Designing a minibinder against the RelE toxin

A methionine sits on a helix of the bacterial addiction module toxin RelE, with hydrophobic neighbours on one side and lysines on the other. This surface is the target for a 65-residue minibinder that meets it with two helices.

Target sequence: MMSFKLFDYRAPSGQNDFKAWTKTLQPAQRSKLNAKLDMLKMLGDALLPQVLTGTDTAGIYKLRVKGNVQLRPMLCSGPINVDREFTLLLGAVEVGGTLKPKNAAAIAAGRKDEVRSDPDKRRIDHERVS

Starting binder: MSPQEYRDQMEYQRAIIRFIASNERALERNKGLGKEDENEDNRGTIRLLRRLLAESIAFVARETA

The two are predicted to dock like this:
């Protein structure tokens, strides 16, 4: 079995927003996030529907990371190679059943489209923060 | 099943076993700390992982018979 390759969205400025968001997390929460990302790399779509869950926006998923704060990394399959890749699009949290930011799925969908249109500029290999 | 496919499936099984162990350690660390939402998540994750492991074992058994 081949593991999935993870990418991070890269902003027009060149910034890796997901990496920056990950750096703001407390170490215990970041450890839990990294454990779920390790599962995503190895298990991919098999994590549906519990660890990986859909959203109201087609093709946009959230990874469920429990802890002091309920983390919801937003991601998609591919978008270049949907069978072998995931792209981490946005760091979000869930409070009272509602995503923060409230429009997280829409932001993620826009970023997916940016990556699909120009993958060389709009994504980077996932940058783990330990 | 090719030798490479077999090695890939065995790597997949080993990864699942490691993930189960990690979730079991998390349950032990959280014992008595009132983290019931996290504990339910870990238990649900273990159930999923055990199902995936069993499916892989059955798949390998069919493909190497």

That methionine is the target's Met39. At the outset it touches Phe19 on the binder's first helix and Thr45 and Leu49 on the second. Nearby, the binder's Glu38 and Asp41 form salt bridges with the target's Lys32 and Lys36, respectively. All structures and binding effects here come from computation rather than experiment. Each step mutates the best binder so far, called the parent, and is judged against it.

The first step combines Tyr12Glu and Leu48Phe, and is predicted to weaken binding greatly. In the parent, Tyr12 on the first helix lies against the target's Met1 and Leu43, while Leu48 on the second meets the target's Leu47. The variant cannot be placed reliably. A negative charge beside nonpolar groups or a bulky new ring could be responsible, and both mutations are dropped.

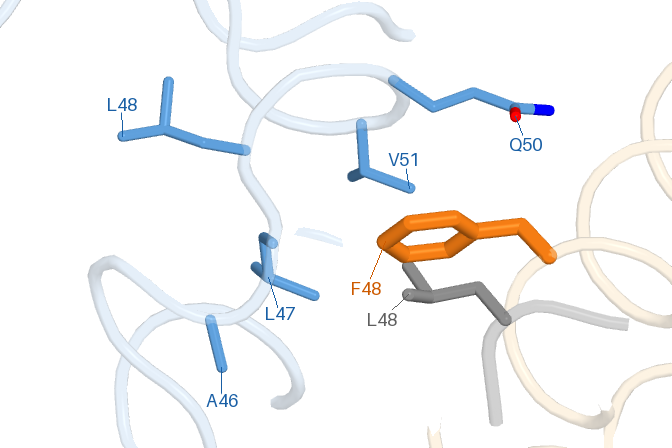
Leu48Phe near the target's Leu47, Gln50 and Val51, with the old side chain in gray, the new one in orange and target residues in blue. Dashes in these pictures mark polar contacts in a single prediction; the text goes by what most predictions agree on, which may be fewer bonds.

With Phe19Arg, predicted binding is sharply reduced. The parent's ring rests across the target's Asp38, Met39, Met42 and Leu43, whereas the arginine variant has no dependable binding mode. Arginine could in principle pair with the aspartate, but burying its charge in this mostly hydrophobic patch probably costs too much. Phe19 stays.

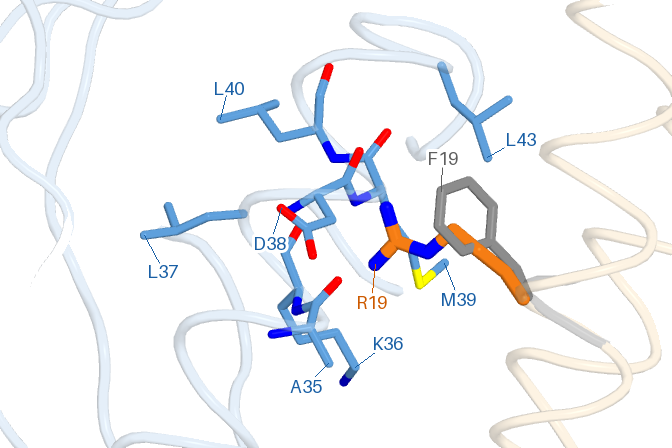
Phe19Arg, overlaid on the parent's pose, beside the target's Asp38, Met39 and Leu43.

A variant carrying Ile16Thr and Leu52Lys underperforms in silico. The parent's Ile16 contacts the target's Leu43, and its Leu52 contacts the target's Ala46. With both made more polar, the binder's position becomes uncertain. Lost hydrophobic packing is a likely cause, though neither mutation can be singled out, and neither is kept.

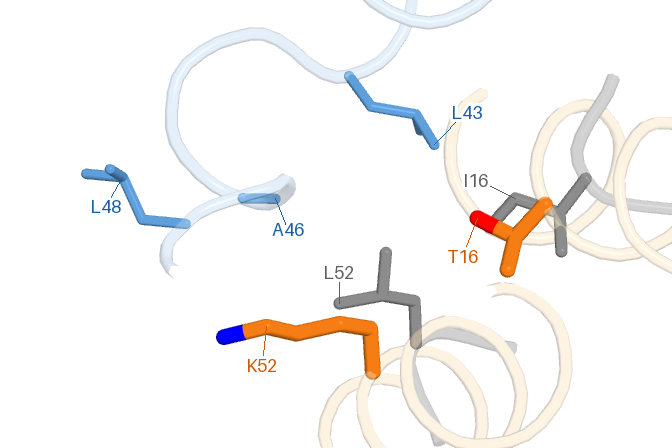
Ile16Thr and Leu52Lys with the target's Leu43 and Ala46.

Ala26Glu is predicted to strengthen binding. Alanine at this first-helix position has no lasting contact with the target, but the longer glutamate forms a salt bridge with the target's Lys32. On the binder's other helix, Glu38 gains contact with the target's Gly67, and Asp41 pairs with the target's Arg64. An added acid plausibly suits this positively charged part of the site. The variant becomes the parent.

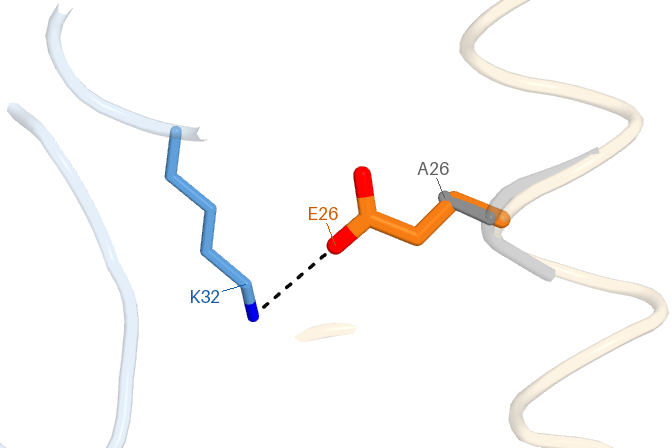
Ala26Glu and the target's Lys32.

Introducing Thr45Met with Leu49Val gives what is expected to be a much weaker binder. Both original residues lean on the target's Met39, and no trustworthy complex emerges once they are replaced. Lengthening one side chain while shortening its neighbour may spoil the fit around that methionine, even though both replacements are hydrophobic. The pair is discarded.

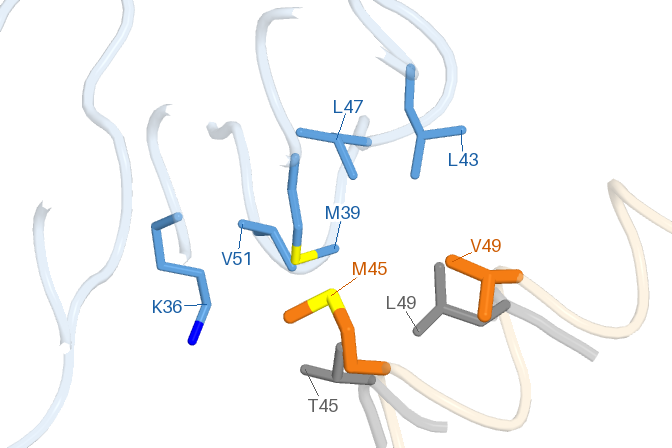
Thr45Met and Leu49Val near the target's Met39, Leu43, Leu47 and Val51.

Tyr12Arg outperforms the parent in silico and is carried forward. Tyrosine and arginine both lie against the target's Leu43, so the contacts do not explain the gain. Arginine does have a long, partly nonpolar stem, which can rest on a leucine while its charged tip stays in water.

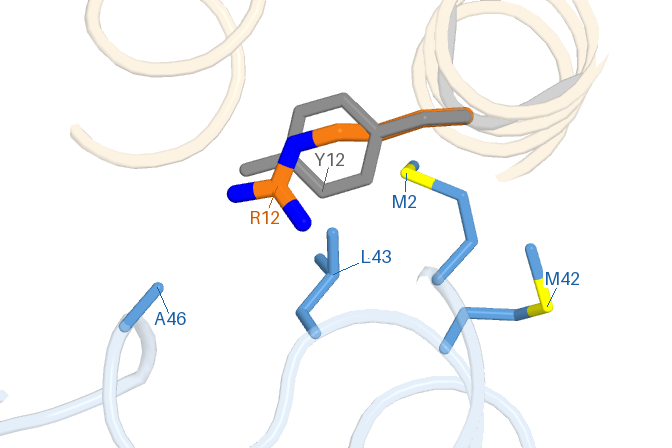
Tyr12Arg beside the target's Met2, Met42, Leu43 and Ala46.

When Ser22Gly and Asn23Leu are made together, predicted binding is improved. Position 22 of the binder makes no consistent contact before or after. At position 23, also on the first helix, leucine reaches the target's Met39, which asparagine did not steadily touch. The binder's Asp41 gains a hydrogen bond to the target's Gln50, and its Thr45 meets the target's Val51. Meanwhile its Glu38 and Leu49 loosen from the target's Gly67 and Met39, respectively. Covering methionine with leucine is an attractive explanation, but the glycine may contribute too. Both mutations enter the parent.

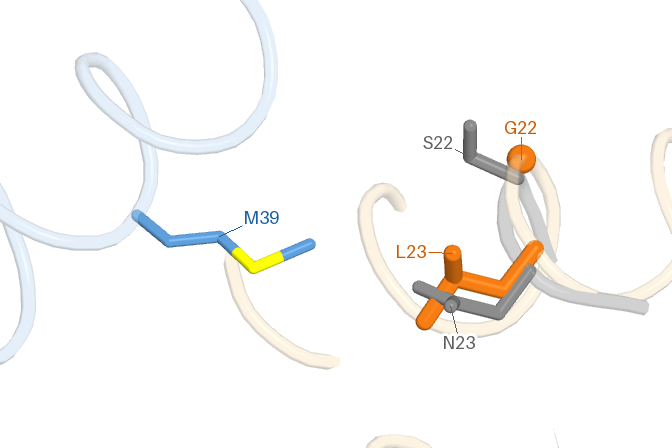
Ser22Gly and Asn23Leu with the target's Met39.

Leu49Arg is predicted to weaken binding severely. The parent's Leu49 now only grazes the target's Met39 and Leu43, yet the arginine variant cannot be positioned with confidence. A residue with little direct contact may still border a hydrophobic region where a long, charged side chain is poorly tolerated. Leucine is retained.

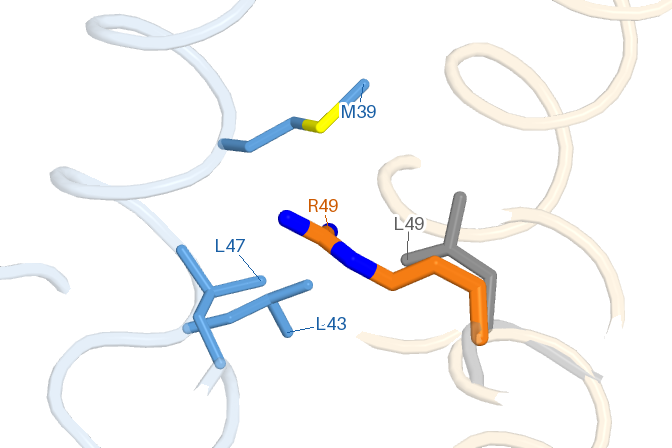
Leu49Arg, superimposed on the parent's pose, near the target's Met39, Leu43 and Leu47.

Thr45Val leaves predicted binding essentially unchanged. Valine has nearly the shape of threonine and keeps the contacts with the target's Met39 and Val51, suggesting that the hydroxyl is dispensable. The binder's Asp41 loses its links to the target's Lys36 and Gln50, while the backbone of the binder's Gly44 picks up a hydrogen bond to that glutamine. The parent keeps threonine.

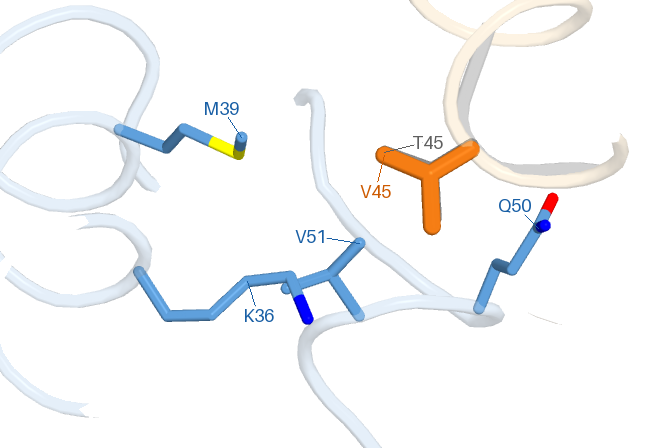
Thr45Val among the target's Lys36, Met39, Gln50 and Val51.

The Glu38Trp variant is expected to be a weaker binder. Glutamate on the second helix forms a salt bridge with the target's Lys32. Tryptophan lies against that lysine and the target's Gly67, but offers no opposite charge. The binder's Asp41 also loses its bonds to the target's Gln50 and Arg64. The new packing apparently cannot repay these polar losses, so Glu38 remains.

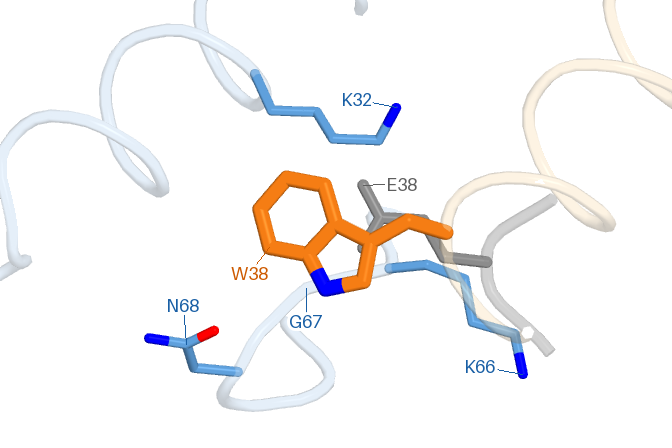
Glu38Trp beside the target's Lys32, Lys66 and Gly67.

Together, Glu26Arg and Glu38Phe greatly reduce predicted binding. Both parent glutamates pair with the target's Lys32, and without them the binder finds no convincing placement. Removing the lysine's acidic partners while setting a positive charge nearby probably turns attraction into repulsion. Neither mutation is adopted.

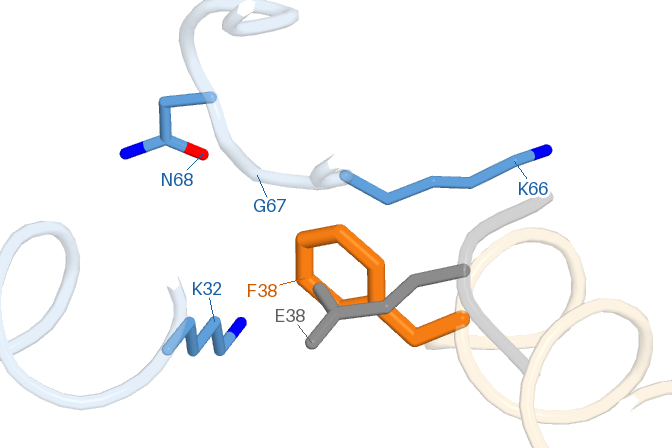
Glu38Phe near the target's Lys32, Lys66 and Gly67.

Thr45Trp underperforms the parent in silico. Tryptophan keeps threonine's contacts with the target's Met39 and Val51, extends to its Lys36, Leu47 and Leu63, and hydrogen bonds to its backbone at Arg64. The binder's Leu48 also reaches the target's Val51. However, the binder's Asp41 loses its links to the target's Lys36 and Gln50. Valine shed those same links without a net penalty, so the cost here may lie in accommodating the large ring. A broader contact surface need not be a better one, and threonine stays.

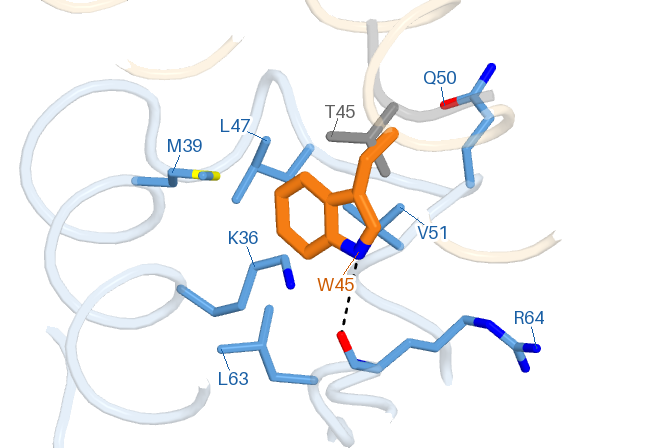
Thr45Trp among the target's Lys36, Met39, Leu47, Val51, Leu63 and Arg64.

With Glu26Trp, predicted binding is reduced by a wide margin. The salt bridge to the target's Lys32 gives way to simple packing against it, and the binder's Asp41 loses a hydrogen bond to the target's Gln50. As at binder position 38, the lysine seems better served by an opposite charge than by an aromatic surface. The parent stands.

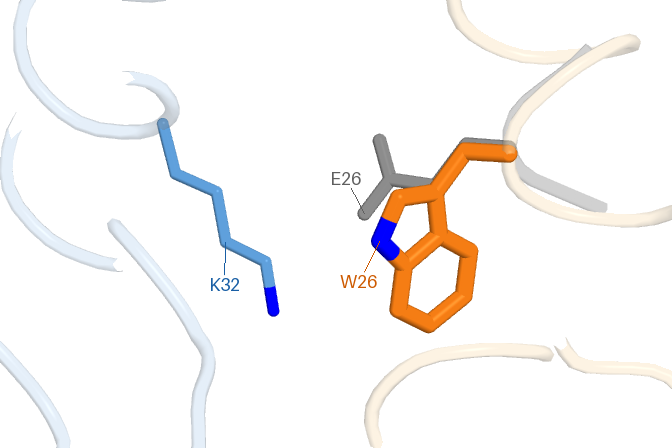
Glu26Trp and the target's Lys32.

Phe19Met is expected to make a far weaker binder. Methionine still touches the target's Met39 and Met42, but misses its Asp38 and Leu43. On the binder's second helix, Asp41 and Leu48 lose contacts with the target's Gln50, and Thr45 parts from the target's Val51. A flexible chain appears to be a poor substitute for a broad, rigid ring, and the mutation is rejected.

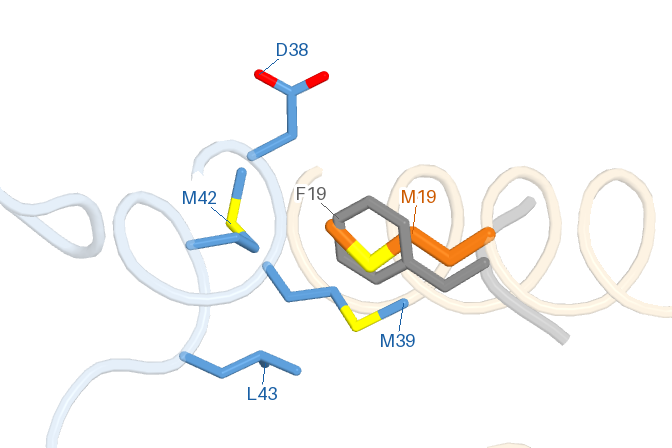
Phe19Met against the target's Asp38, Met39, Met42 and Leu43.

The combination of Glu26Pro and Leu48Ile underperforms badly in silico. Proline gives up the salt bridge to the target's Lys32 and may distort the first helix. Isoleucine keeps contact with the target's Gln50 but loses its Leu47. The binder's Asp41 also loses bonds to the target's Gln50 and Arg64, and a hydrogen bond gained between the binder's Asp8 and the target's Met1 backbone does not compensate. Both mutations are set aside.

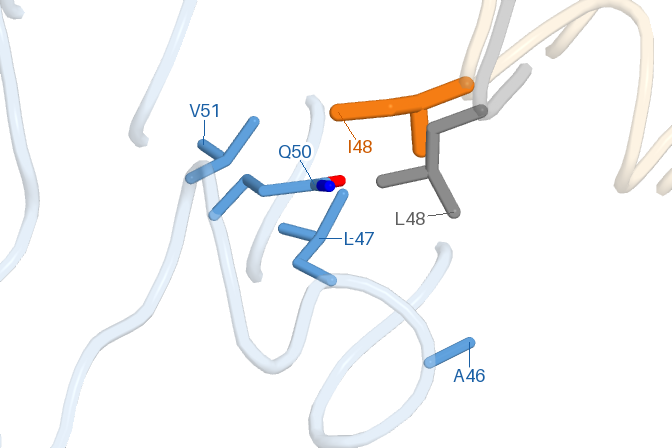
Leu48Ile near the target's Ala46, Leu47, Gln50 and Val51.

Phe19Ile is predicted to weaken binding markedly. Of the target patch spanned by the ring, isoleucine reaches only Met39. Taken with the methionine result, this suggests that hydrophobicity alone is insufficient and that the ring's size and flat shape matter. The parent keeps Phe19.

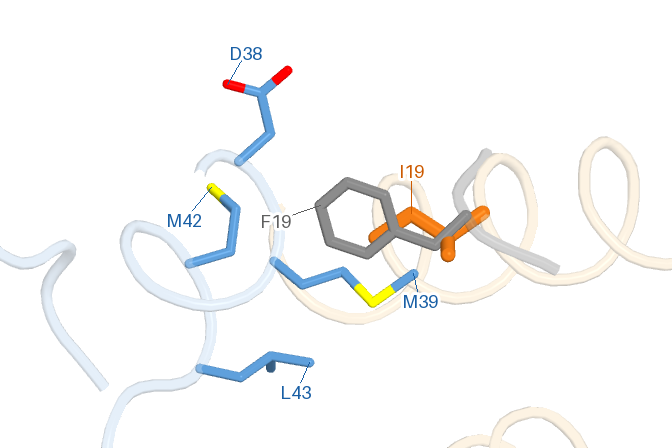
Phe19Ile with the target's Asp38, Met39, Met42 and Leu43.

Leu48Ile on its own reduces predicted binding and is not kept. Contact with the target's Leu47 again disappears, as do bonds from the binder's Asp41 to the target's Gln50 and Arg64. Isoleucine branches closer to the backbone than leucine and may fit this spot less well. The penalty is smaller than when Glu26Pro accompanies it, which implies that the proline does harm of its own.

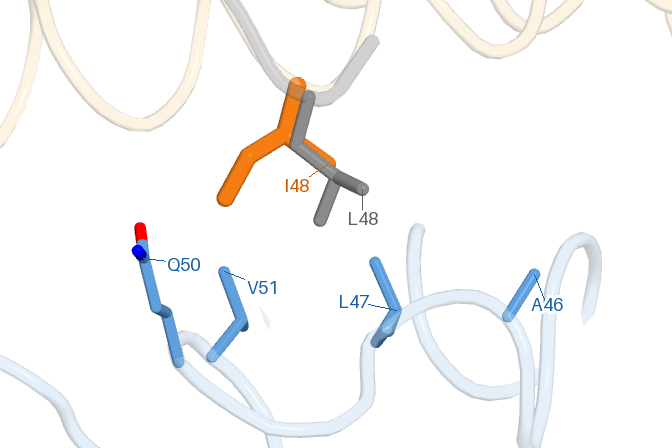
Leu48Ile beside the target's Leu47 and Gln50.

After Gln9Ile, predicted binding is about the same. Neither side chain at this first-helix position engages the target consistently, which probably explains the indifference. The binder's Arg12 gains contact with the target's Met42 without evident benefit, and glutamine is retained.

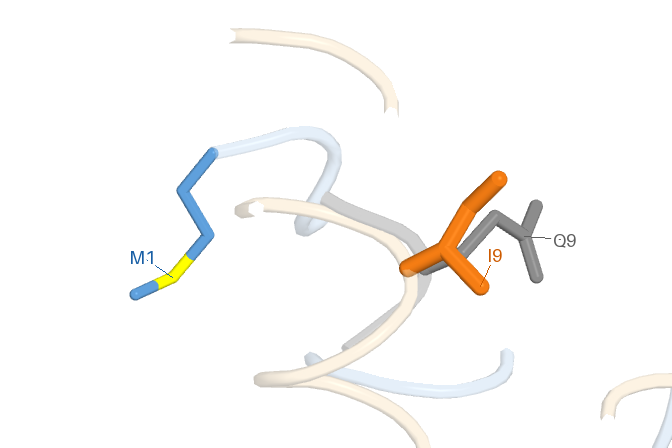
Gln9Ile and the target's Met1.

The best design overall carries Tyr12Arg, Ser22Gly, Asn23Leu and Ala26Glu. It is expected to be a much stronger binder than the starting design, and its interface is modelled with confidence.

Final binder: MSPQEYRDQMERQRAIIRFIAGLERELERNKGLGKEDENEDNRGTIRLLRRLLAESIAFVARETA

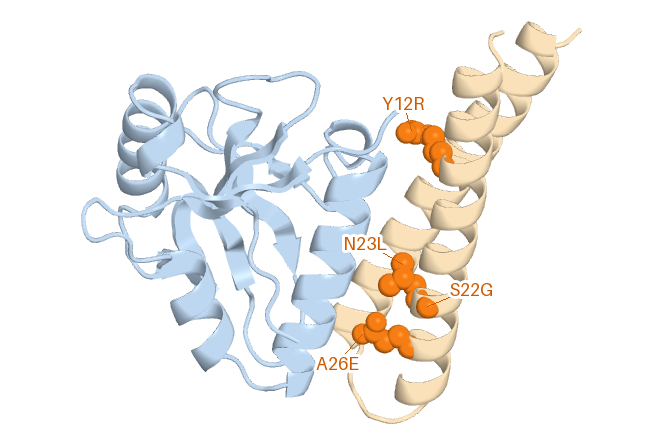
The whole final complex, with the target in pale blue, the binder in pale orange and the side chains that differ from the start as orange spheres.

The predictions favor a binder that covers the target's Met39, Met42 and Leu43 with well-fitted nonpolar side chains. The binder's Phe19 is central, flanked by Ala15, Ile16 and Leu23, the last tested only alongside Gly22. Arginine is preferred to tyrosine at binder position 12. On the second helix, the favored residues are a compact threonine or valine at 45 and leucines at 48, 49 and 52, a face that extends over the target's Ala46, Leu47 and Val51.

Beside this hydrophobic patch, the predictions favor acids: the binder's Glu26 and Glu38 for the target's Lys32, and its Asp41 for the target's Lys36, Arg64 and Gln50. They disfavor exchanging those glutamates for aromatic residues, placing arginine at binder position 19 or 49, crowding position 45 with tryptophan, and assuming that another hydrophobic side chain can stand in for the binder's Phe19 or Leu48.